Side-chain changes in a nanobody modelled against a CENP-V/GFA domain-containing protein

The starting design was a 115-residue nanobody (VHH) positioned against strands and adjoining loops of its target, a CENP-V/GFA domain-containing protein from Agaricineae. All structures and binding effects described here came from computation rather than measurement.

Target sequence: MSEEKTYHANCLCSEVKFTLQGEPFHFVICHCRNCKQVAGSAFMANAMFKPAQVKVIEGRDLIKEYADSNTLTGNTISRSFCSKCGSTLFIAPAGGGIIITHPSLIEETVAWVPKKEFHNDQRWPWVKEITFQPKKKAKL

Starting nanobody: QVQLQESGGGLVQPGGSLRLSCAASGSISSFFFVGWYRQPPGKQREWVATIWSNGIINYADSVKGRFAISRDNAKNTVYLQMNDLKPEDTAVYYCNAYQNLLFSWGQGTQVTVSS

Structure prediction before any mutation:
Amino acid sequence: MSEEKTYHANCLCSEVKFTLQGEPFHFVICHCRNCKQVAGSAFMANAMFKPAQVKVIEGRDLIKEYADSNTLTGNTISRSFCSKCGSTLFIAPAGGGIIITHPSLIEETVAWVPKKEFHNDQRWPWVKEITFQPKKKAKL
Amino acid sequence: QVQLQESGGGLVQPGGSLRLSCAASGSISSFFFVGWYRQPPGKQREWVATIWSNGIINYADSVKGRFAISRDNAKNTVYLQMNDLKPEDTAVYYCNAYQNLLFSWGQGTQVTVSS
């Protein structure tokens, strides 16, 4: 798997644009209440990158950050979003140099598969636990 | 590009105290958070403490109760007060500031805890 690709991502209004160089080193689904609130969804998809892989190419001045200190771990994290359209963009925890972003922002089709789900005790009852296959079965 | 300069490191006996300073070339209040990291000899850099722009503070478990992070916006400086120092606190200490996906690192200051 893995070749060096550049992925192109943007917020809903397309005024924030960034690239991802290469693949995420981890990809997870989070069911915590804060992630669901931010996503407006039953879970949040979190792909994890080293900061050097992430480059903002337009709209940096539109990115605003919120210090989320009411987390299940008790650790504070930065949640960033586009100030024009509200799209959630990045999570930056203070304890280590990683940048988390969300595959839904990426223009290209990605084959990344989450490795696990976090905070399963907060998964809503109608959402089945997701079983992932690492490779696709393709037919020509 | 904001520059960060650490100072205050040195040699201290076990049980002693040191106060590290991280002075910024620009306004420290413009950073979303500022933190301290350390790299012990032969080990990877590890997080120590963070002070956020809204005043929230987080510590690594290994330093809770012994270290205190603070900032002085008028002096554009963040401090790390280190008390009850132990030999395992020996490391190069780095300050780090974050704003909008950009991390700025200082050059580090050596702390050695030894009799």

Residues were numbered sequentially along each chain, not by an antibody scheme, and belong to the nanobody unless marked as the target's. Phe32 in CDR1 lay across the target's Glu65–Ala67 strand, and Trp52 in CDR2 covered target Ala67, Thr76, Ile77, Ser78 and Ala94. In CDR3, Tyr98 and Asn100 hydrogen-bonded to target Glu65, while Leu101 and Phe103 met a hydrophobic patch around target Ile99. Each variant was made from, and compared with, the incumbent, the best design up to that point.

(1) Threonine in place of Asn54 left the nanobody sticking about as tightly as before in the prediction. Both small polar side chains only grazed target Ala67, so this CDR2 position had little to gain or lose. The starting design remained the incumbent.

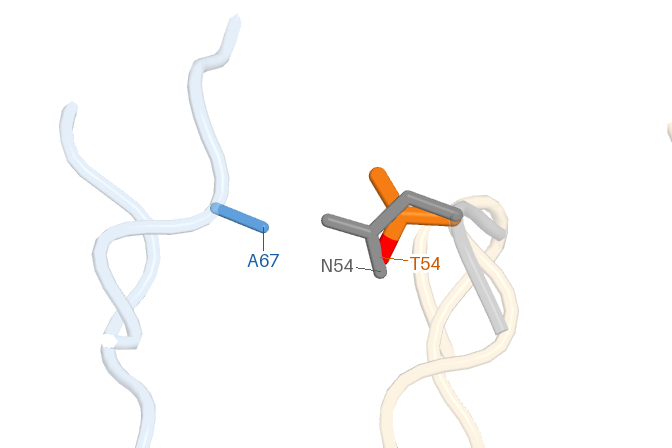
Threonine in place of Asn54 near target Ala67, with the old side chain gray, the new one orange and target residues blue. In every panel, a dashed line is a polar contact in that particular model; the text counts only contacts that most of the models share.

(2) The form with histidine in place of Tyr98, leucine in place of Asn100 and glycine in place of Phe103 was predicted to grip less tightly, and was set aside. The original CDR3 residues had supplied hydrogen bonds to target Arg60 and Glu65 and packing against target Pro51 and Ile99. The variant could not be placed reliably, and no single change could be blamed.

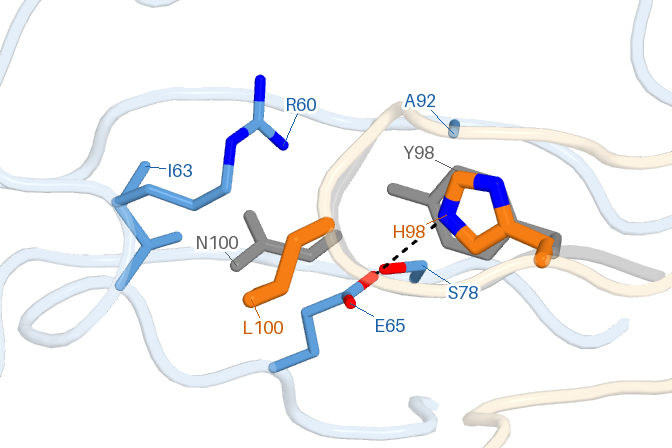
Histidine in place of Tyr98 and leucine in place of Asn100, with target Arg60, Ile63 and Glu65.

(3) The variant with methionine in place of Phe32, glutamine in place of Asn100 and tryptophan in place of Phe103 bound better in the model and became the incumbent. Met32 stayed on the target's Glu65–Ala67 strand but left target Ser78. Gln100 kept the earlier contacts and added a hydrogen bond to the backbone of target Ile63, while Trp103 set a larger ring against target Pro51 and Ile99. Elsewhere, Asn54 bonded to target Ser69 and Leu101 reached target Val56, but Asn58 lost its bond to target Thr76. The gain could not be divided among the changes.

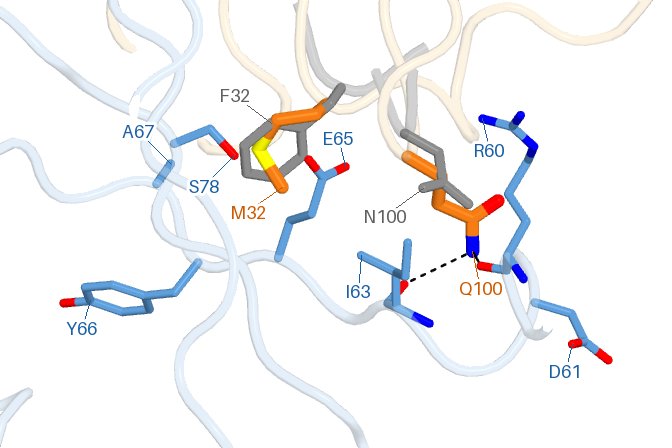
Methionine in place of Phe32 and glutamine in place of Asn100, with target Arg60, Ile63, Glu65 and Ala67.

(4) Threonine in place of Phe33, histidine in place of Gln99 and glutamate in place of Leu102 together rendered the nanobody less sticky in the prediction, and none was kept. Thr33 gave up a marginal contact with target Pro93, and position 99 still only brushed target Glu65. Glu102 formed a salt bridge with target Arg60, but such pairs often yield little because both charges must shed water. The contacts offered no clear cause for the decline.

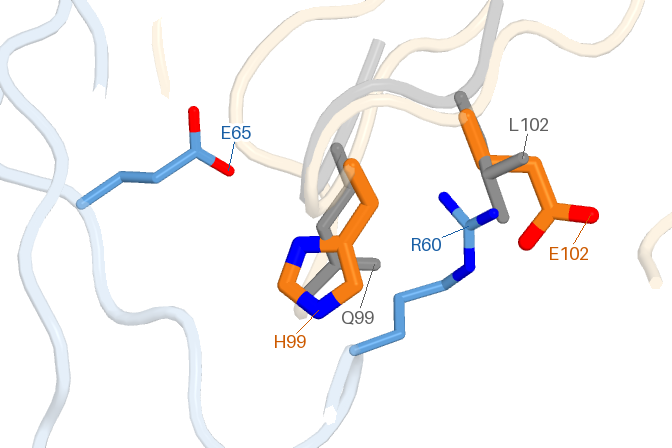
Histidine in place of Gln99 and glutamate in place of Leu102, with target Arg60 and Glu65.

(5) Introducing lysine in place of Ser53 left predicted binding essentially intact, and the incumbent stood. Neither side chain made lasting contact with the target from this CDR2 position. Neighbouring Asn54 lost its hydrogen bond to target Ser69, apparently at little cost.

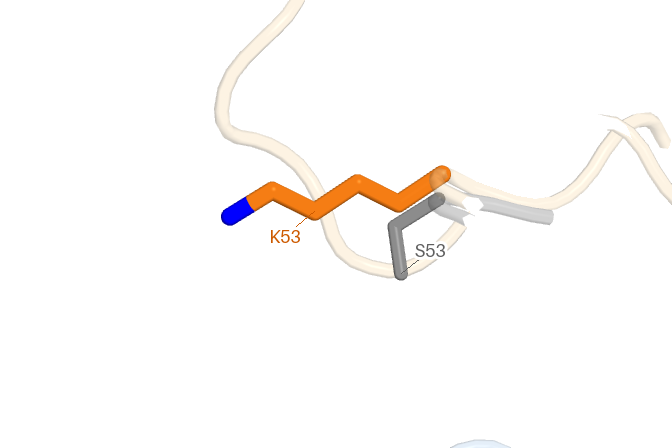
Lysine in place of Ser53, with no target residue close enough to be drawn.

(6) Glutamine in place of Trp52, when modelled, appeared to enhance binding greatly, and this variant became the incumbent. The tryptophan had packed against target Thr76, Ile77, Ser78 and Ala94, whereas glutamine hydrogen-bonded to Ser69 in a target loop. The nanobody shifted, bringing Phe33 onto target Ala67 and Thr76 and returning Met32 to target Ser78. Some contacts lapsed, including that of Trp47 with target Gly95. Removing the bulky indole probably let CDR1 settle onto the surface it had occupied.

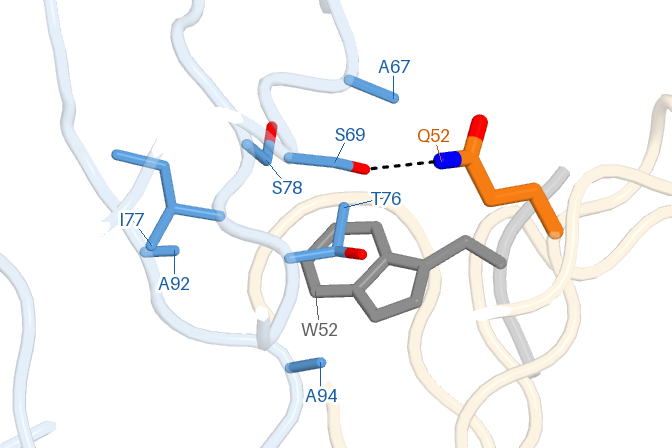
Glutamine in place of Trp52, with target Ser69, Thr76, Ile77, Ser78 and Ala94.

(7) Arginine in place of Trp103 made the nanobody stick far less tightly in the prediction, and was rejected. In the incumbent, the indole lay against target Pro51, Ala92, Gly96 and Ile99, and the residue hydrogen-bonded to the backbone of target Pro93 and Ala94. No reliable placement emerged with arginine, whose charge presumably suited this largely nonpolar site poorly.

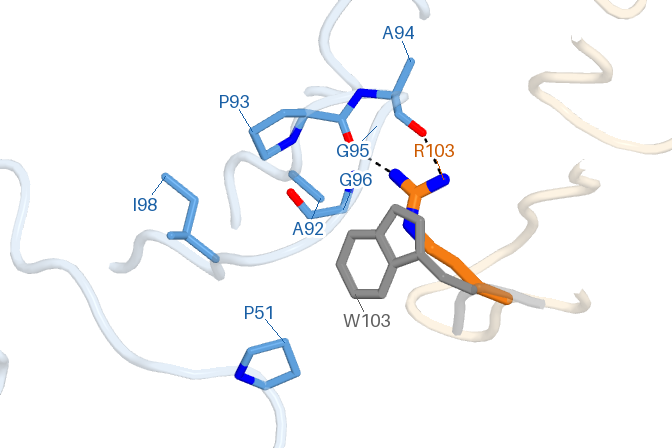
Arginine in place of Trp103, with target Pro51, Ala92, Pro93 and Gly96.

(8) The form with serine in place of Phe33 had a much weaker computed grip and was discarded. The ring had spanned target Ala67, Thr76, Ile77, Ser78 and Ala94, of which serine merely grazed the last. Framework residues Tyr37 and Trp47 also lost their hydrogen bonds to target Asn75. New contacts from Gln52, Tyr98 and Gln100 evidently could not replace the broad aromatic packing.

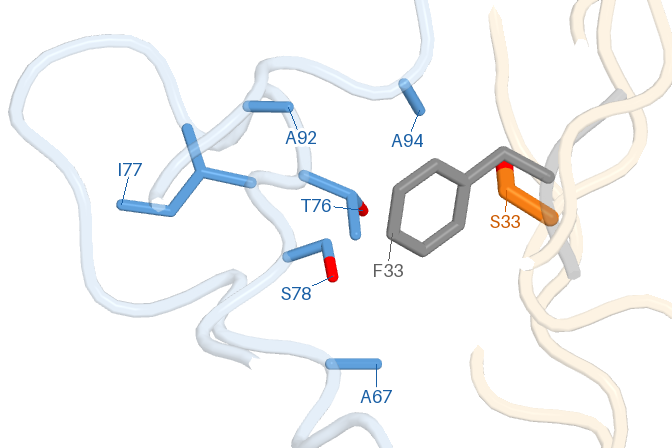
Serine in place of Phe33, with target Ala67, Thr76, Ile77, Ser78 and Ala94.

(9) The variant with alanine in place of Trp103 was predicted to bind worse and was dropped. The methyl group reached only target Gly95, and the tryptophan's packing and hydrogen bonds were gone. Tyr98 gained a bond to target Ser78 and Trp105 one to the backbone of target Gly95, which may have offset part of the loss.

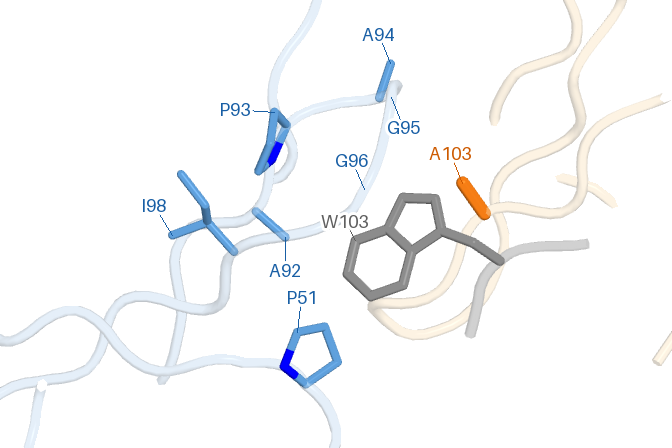
Alanine in place of Trp103, with target Pro51, Ala92, Gly95 and Gly96.

(10) Serine in place of Met32, valine in place of Gln52 and phenylalanine in place of Trp103 rendered the modelled nanobody far less sticky, and the incumbent stayed. The changes shortened the side chain lying along target Glu65–Ala67, removed the amide that bonded to target Ser69 and shrank the ring beside target Ile99. Without a trustworthy pose, their separate effects were unresolved.

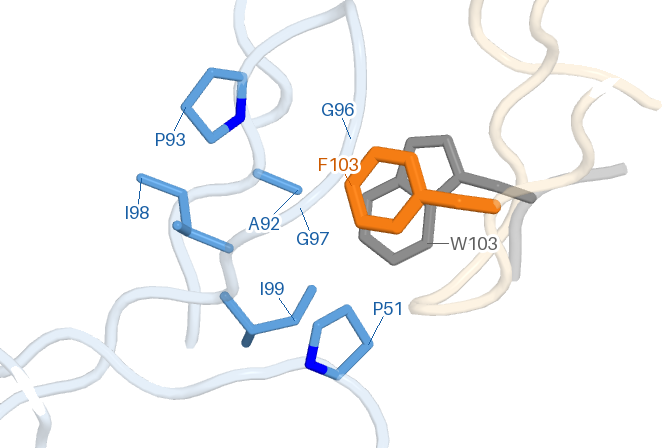
Phenylalanine in place of Trp103, with target Pro51, Ala92, Gly96 and Ile99.

(11) Introducing phenylalanine in place of Trp103 on its own lowered predicted binding sharply, and it was not kept. The ring touched target Pro51, Gly95 and Gly96 but missed target Ala92 and Ile99, and it lacked the indole's hydrogen-bond donor. Asn96 also lost its bond to the backbone of target Ala94. The site seemed to need tryptophan's particular shape and polarity, although the contacts did not explain why phenylalanine fared worse than alanine.

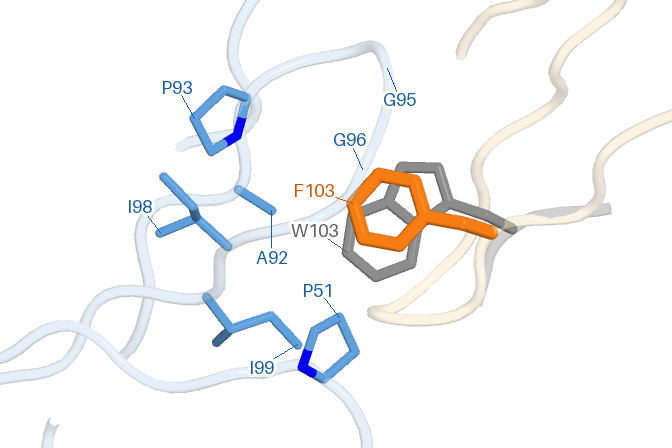
Phenylalanine in place of Trp103, with target Pro51, Ala92, Gly95, Gly96 and Ile99.

(12) Tryptophan in place of Phe33, threonine in place of Tyr98 and arginine in place of Leu101 were modelled together and appeared to impair binding severely, so none was retained. No dependable pose was found. The larger ring may have crowded the surface around target Thr76, threonine was probably too short to bond to target Glu65, and arginine put a charge where leucine had met target Phe90 and Ile99. Any of these could have contributed.

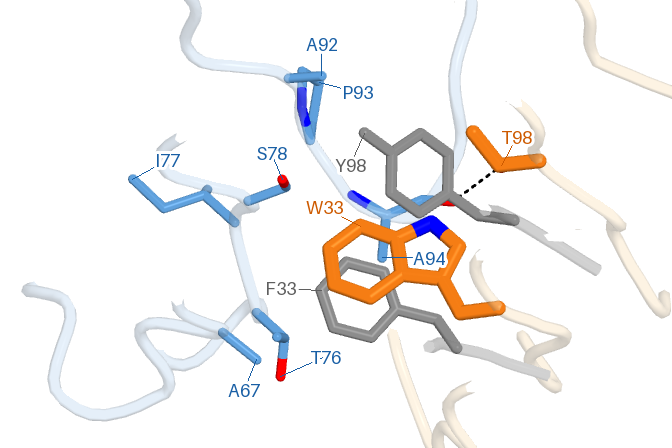
Tryptophan in place of Phe33 and threonine in place of Tyr98, with target Ala67, Thr76, Ser78 and Ala92.

(13) Lysine in place of Gln100 was predicted to make the nanobody stick much less tightly, and was rejected. Hydrogen bonds to target Arg60, Ile63 and Glu65 persisted, and lysine added packing against the glutamate. Met32 lost target Ser78, and Thr50 lost its bond to target Asn75. These modest differences did not account for so large a decline, though a positive charge near target Arg60 may have been unfavorable.

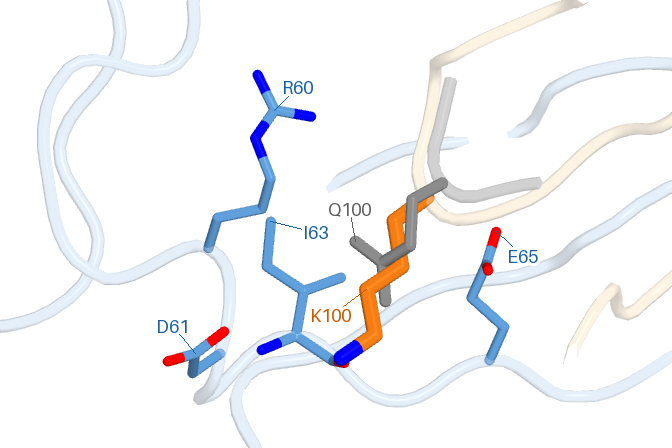
Lysine in place of Gln100, with target Arg60, Ile63 and Glu65.

(14) The form with asparagine in place of Phe33 gripped far less tightly in the model and was set aside. Asparagine hydrogen-bonded to target Thr76 and still packed against it and target Ala94, but no longer reached target Ala67, Ile77 or Ser78. As with serine, a small polar group seemed unable to substitute for the ring.

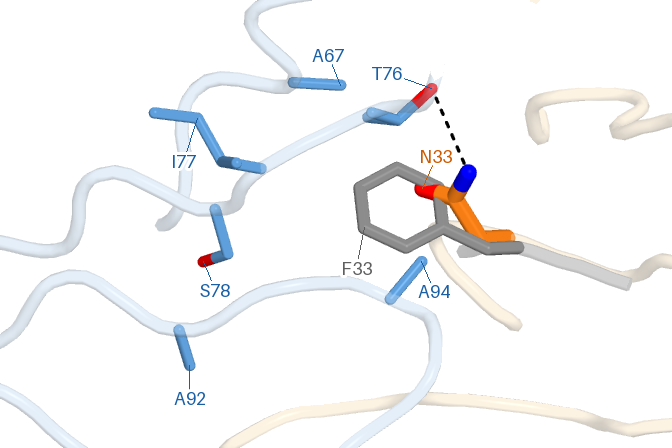
Asparagine in place of Phe33, with target Ala67, Thr76, Ile77, Ser78 and Ala94.

(15) The variant with tyrosine in place of Gln52 was computed to bind far worse and was dropped. Tyrosine gave up the bond to target Ser69, packed on target Ala67 and Thr76, and bonded to the latter's backbone. The nanobody shifted, and Phe33 lost target Ala67, Thr76 and Ile77. This largely reversed the movement in variant 6, suggesting that a ring at position 52 competed with Phe33 for one surface.

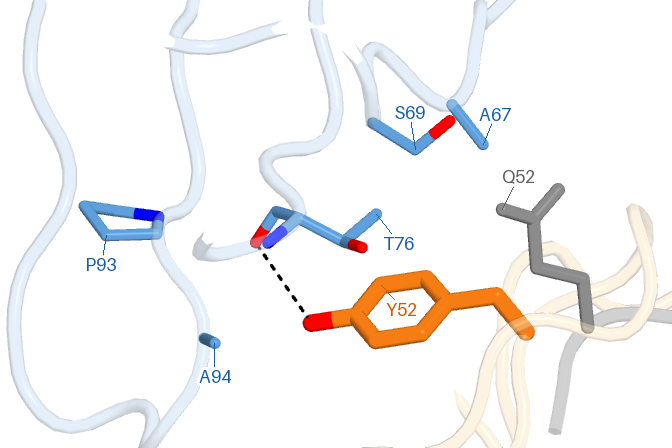
Tyrosine in place of Gln52, with target Ala67, Ser69 and Thr76.

(16) Leucine in place of Gln52, threonine in place of Asn58 and aspartate in place of Asn96 made the nanobody much less sticky in the prediction, and the incumbent was retained. Both hydrogen bonds to target Ser69 disappeared, as Leu52 packed on target Ala67 and Thr76 and Thr58 only skimmed the surface. Asp96, lacking the amide donor, lost the bond to the backbone of target Ala94. These polar losses plausibly acted together, but none was isolated.

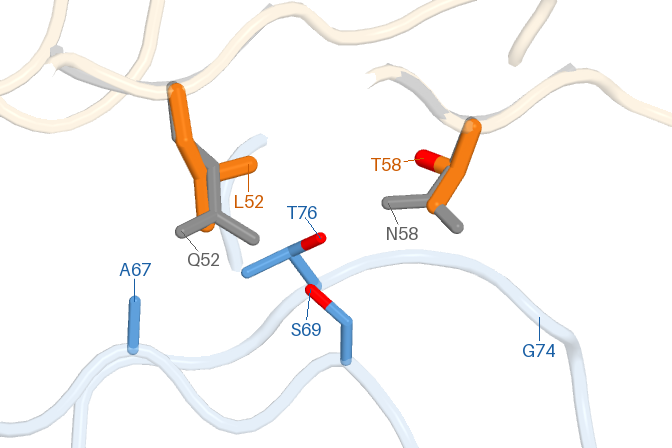
Leucine in place of Gln52 and threonine in place of Asn58, with target Ala67, Ser69, Gly74 and Thr76.

(17) Introducing lysine in place of Leu101 lowered predicted binding steeply, and the change was rejected. Leucine had rested on target Phe90 and Ile99, and the variant could not be positioned with confidence. Burying a charge against these hydrophobic strand residues was probably costly, as it may have been for arginine in variant 12.

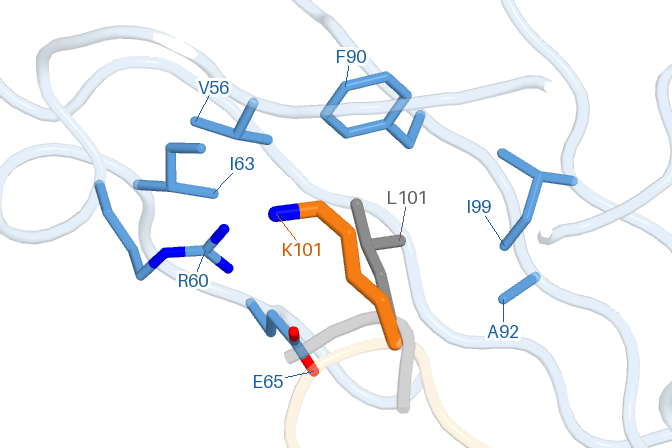
Lysine in place of Leu101, with target Val56, Phe90 and Ile99.

The best design overall was variant 6, which carried Met32, Gln52, Gln100 and Trp103. Its interface was modelled with confidence, and it was predicted to bind far better than the starting design.

Final nanobody: QVQLQESGGGLVQPGGSLRLSCAASGSISSFMFVGWYRQPPGKQREWVATIQSNGIINYADSVKGRFAISRDNAKNTVYLQMNDLKPEDTAVYYCNAYQQLLWSWGQGTQVTVSS

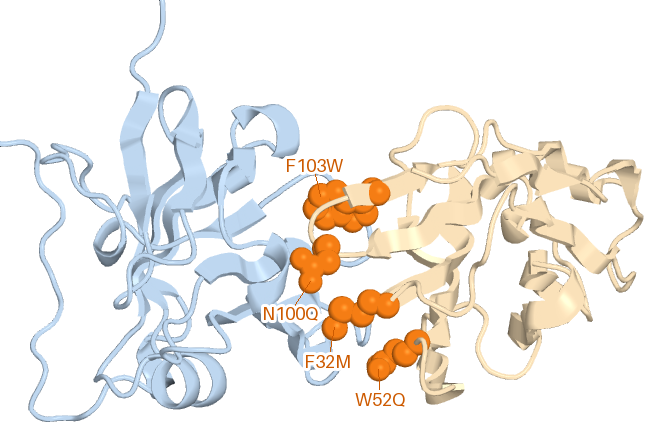
The whole final complex, with the target pale blue, the nanobody pale orange and the side chains that differ from the start as orange spheres.

The predictions favored phenylalanine at position 33 over target Ala67 and Thr76–Ser78, with glutamine at 52 leaving it room and bonding to target Ser69. In CDR3 they favored leucine at 101 against target Phe90 and Ile99, tryptophan at 103 between target Pro51 and the Pro93–Gly96 loop, and neutral glutamine at 100 beside target Arg60. Met32 and Tyr98 on the target's Glu65 strand, and hydrogen bonds from Tyr37, Trp47, Thr50, Asn58 and Asn96 to target loops, completed the interface, though none was tested alone. Positions 53 and 54 tolerated the changes tried. The predictions disfavored small polar residues at 33, aromatic rings at 52, positive charges at 100, 101 or 103, and smaller substitutes for Trp103.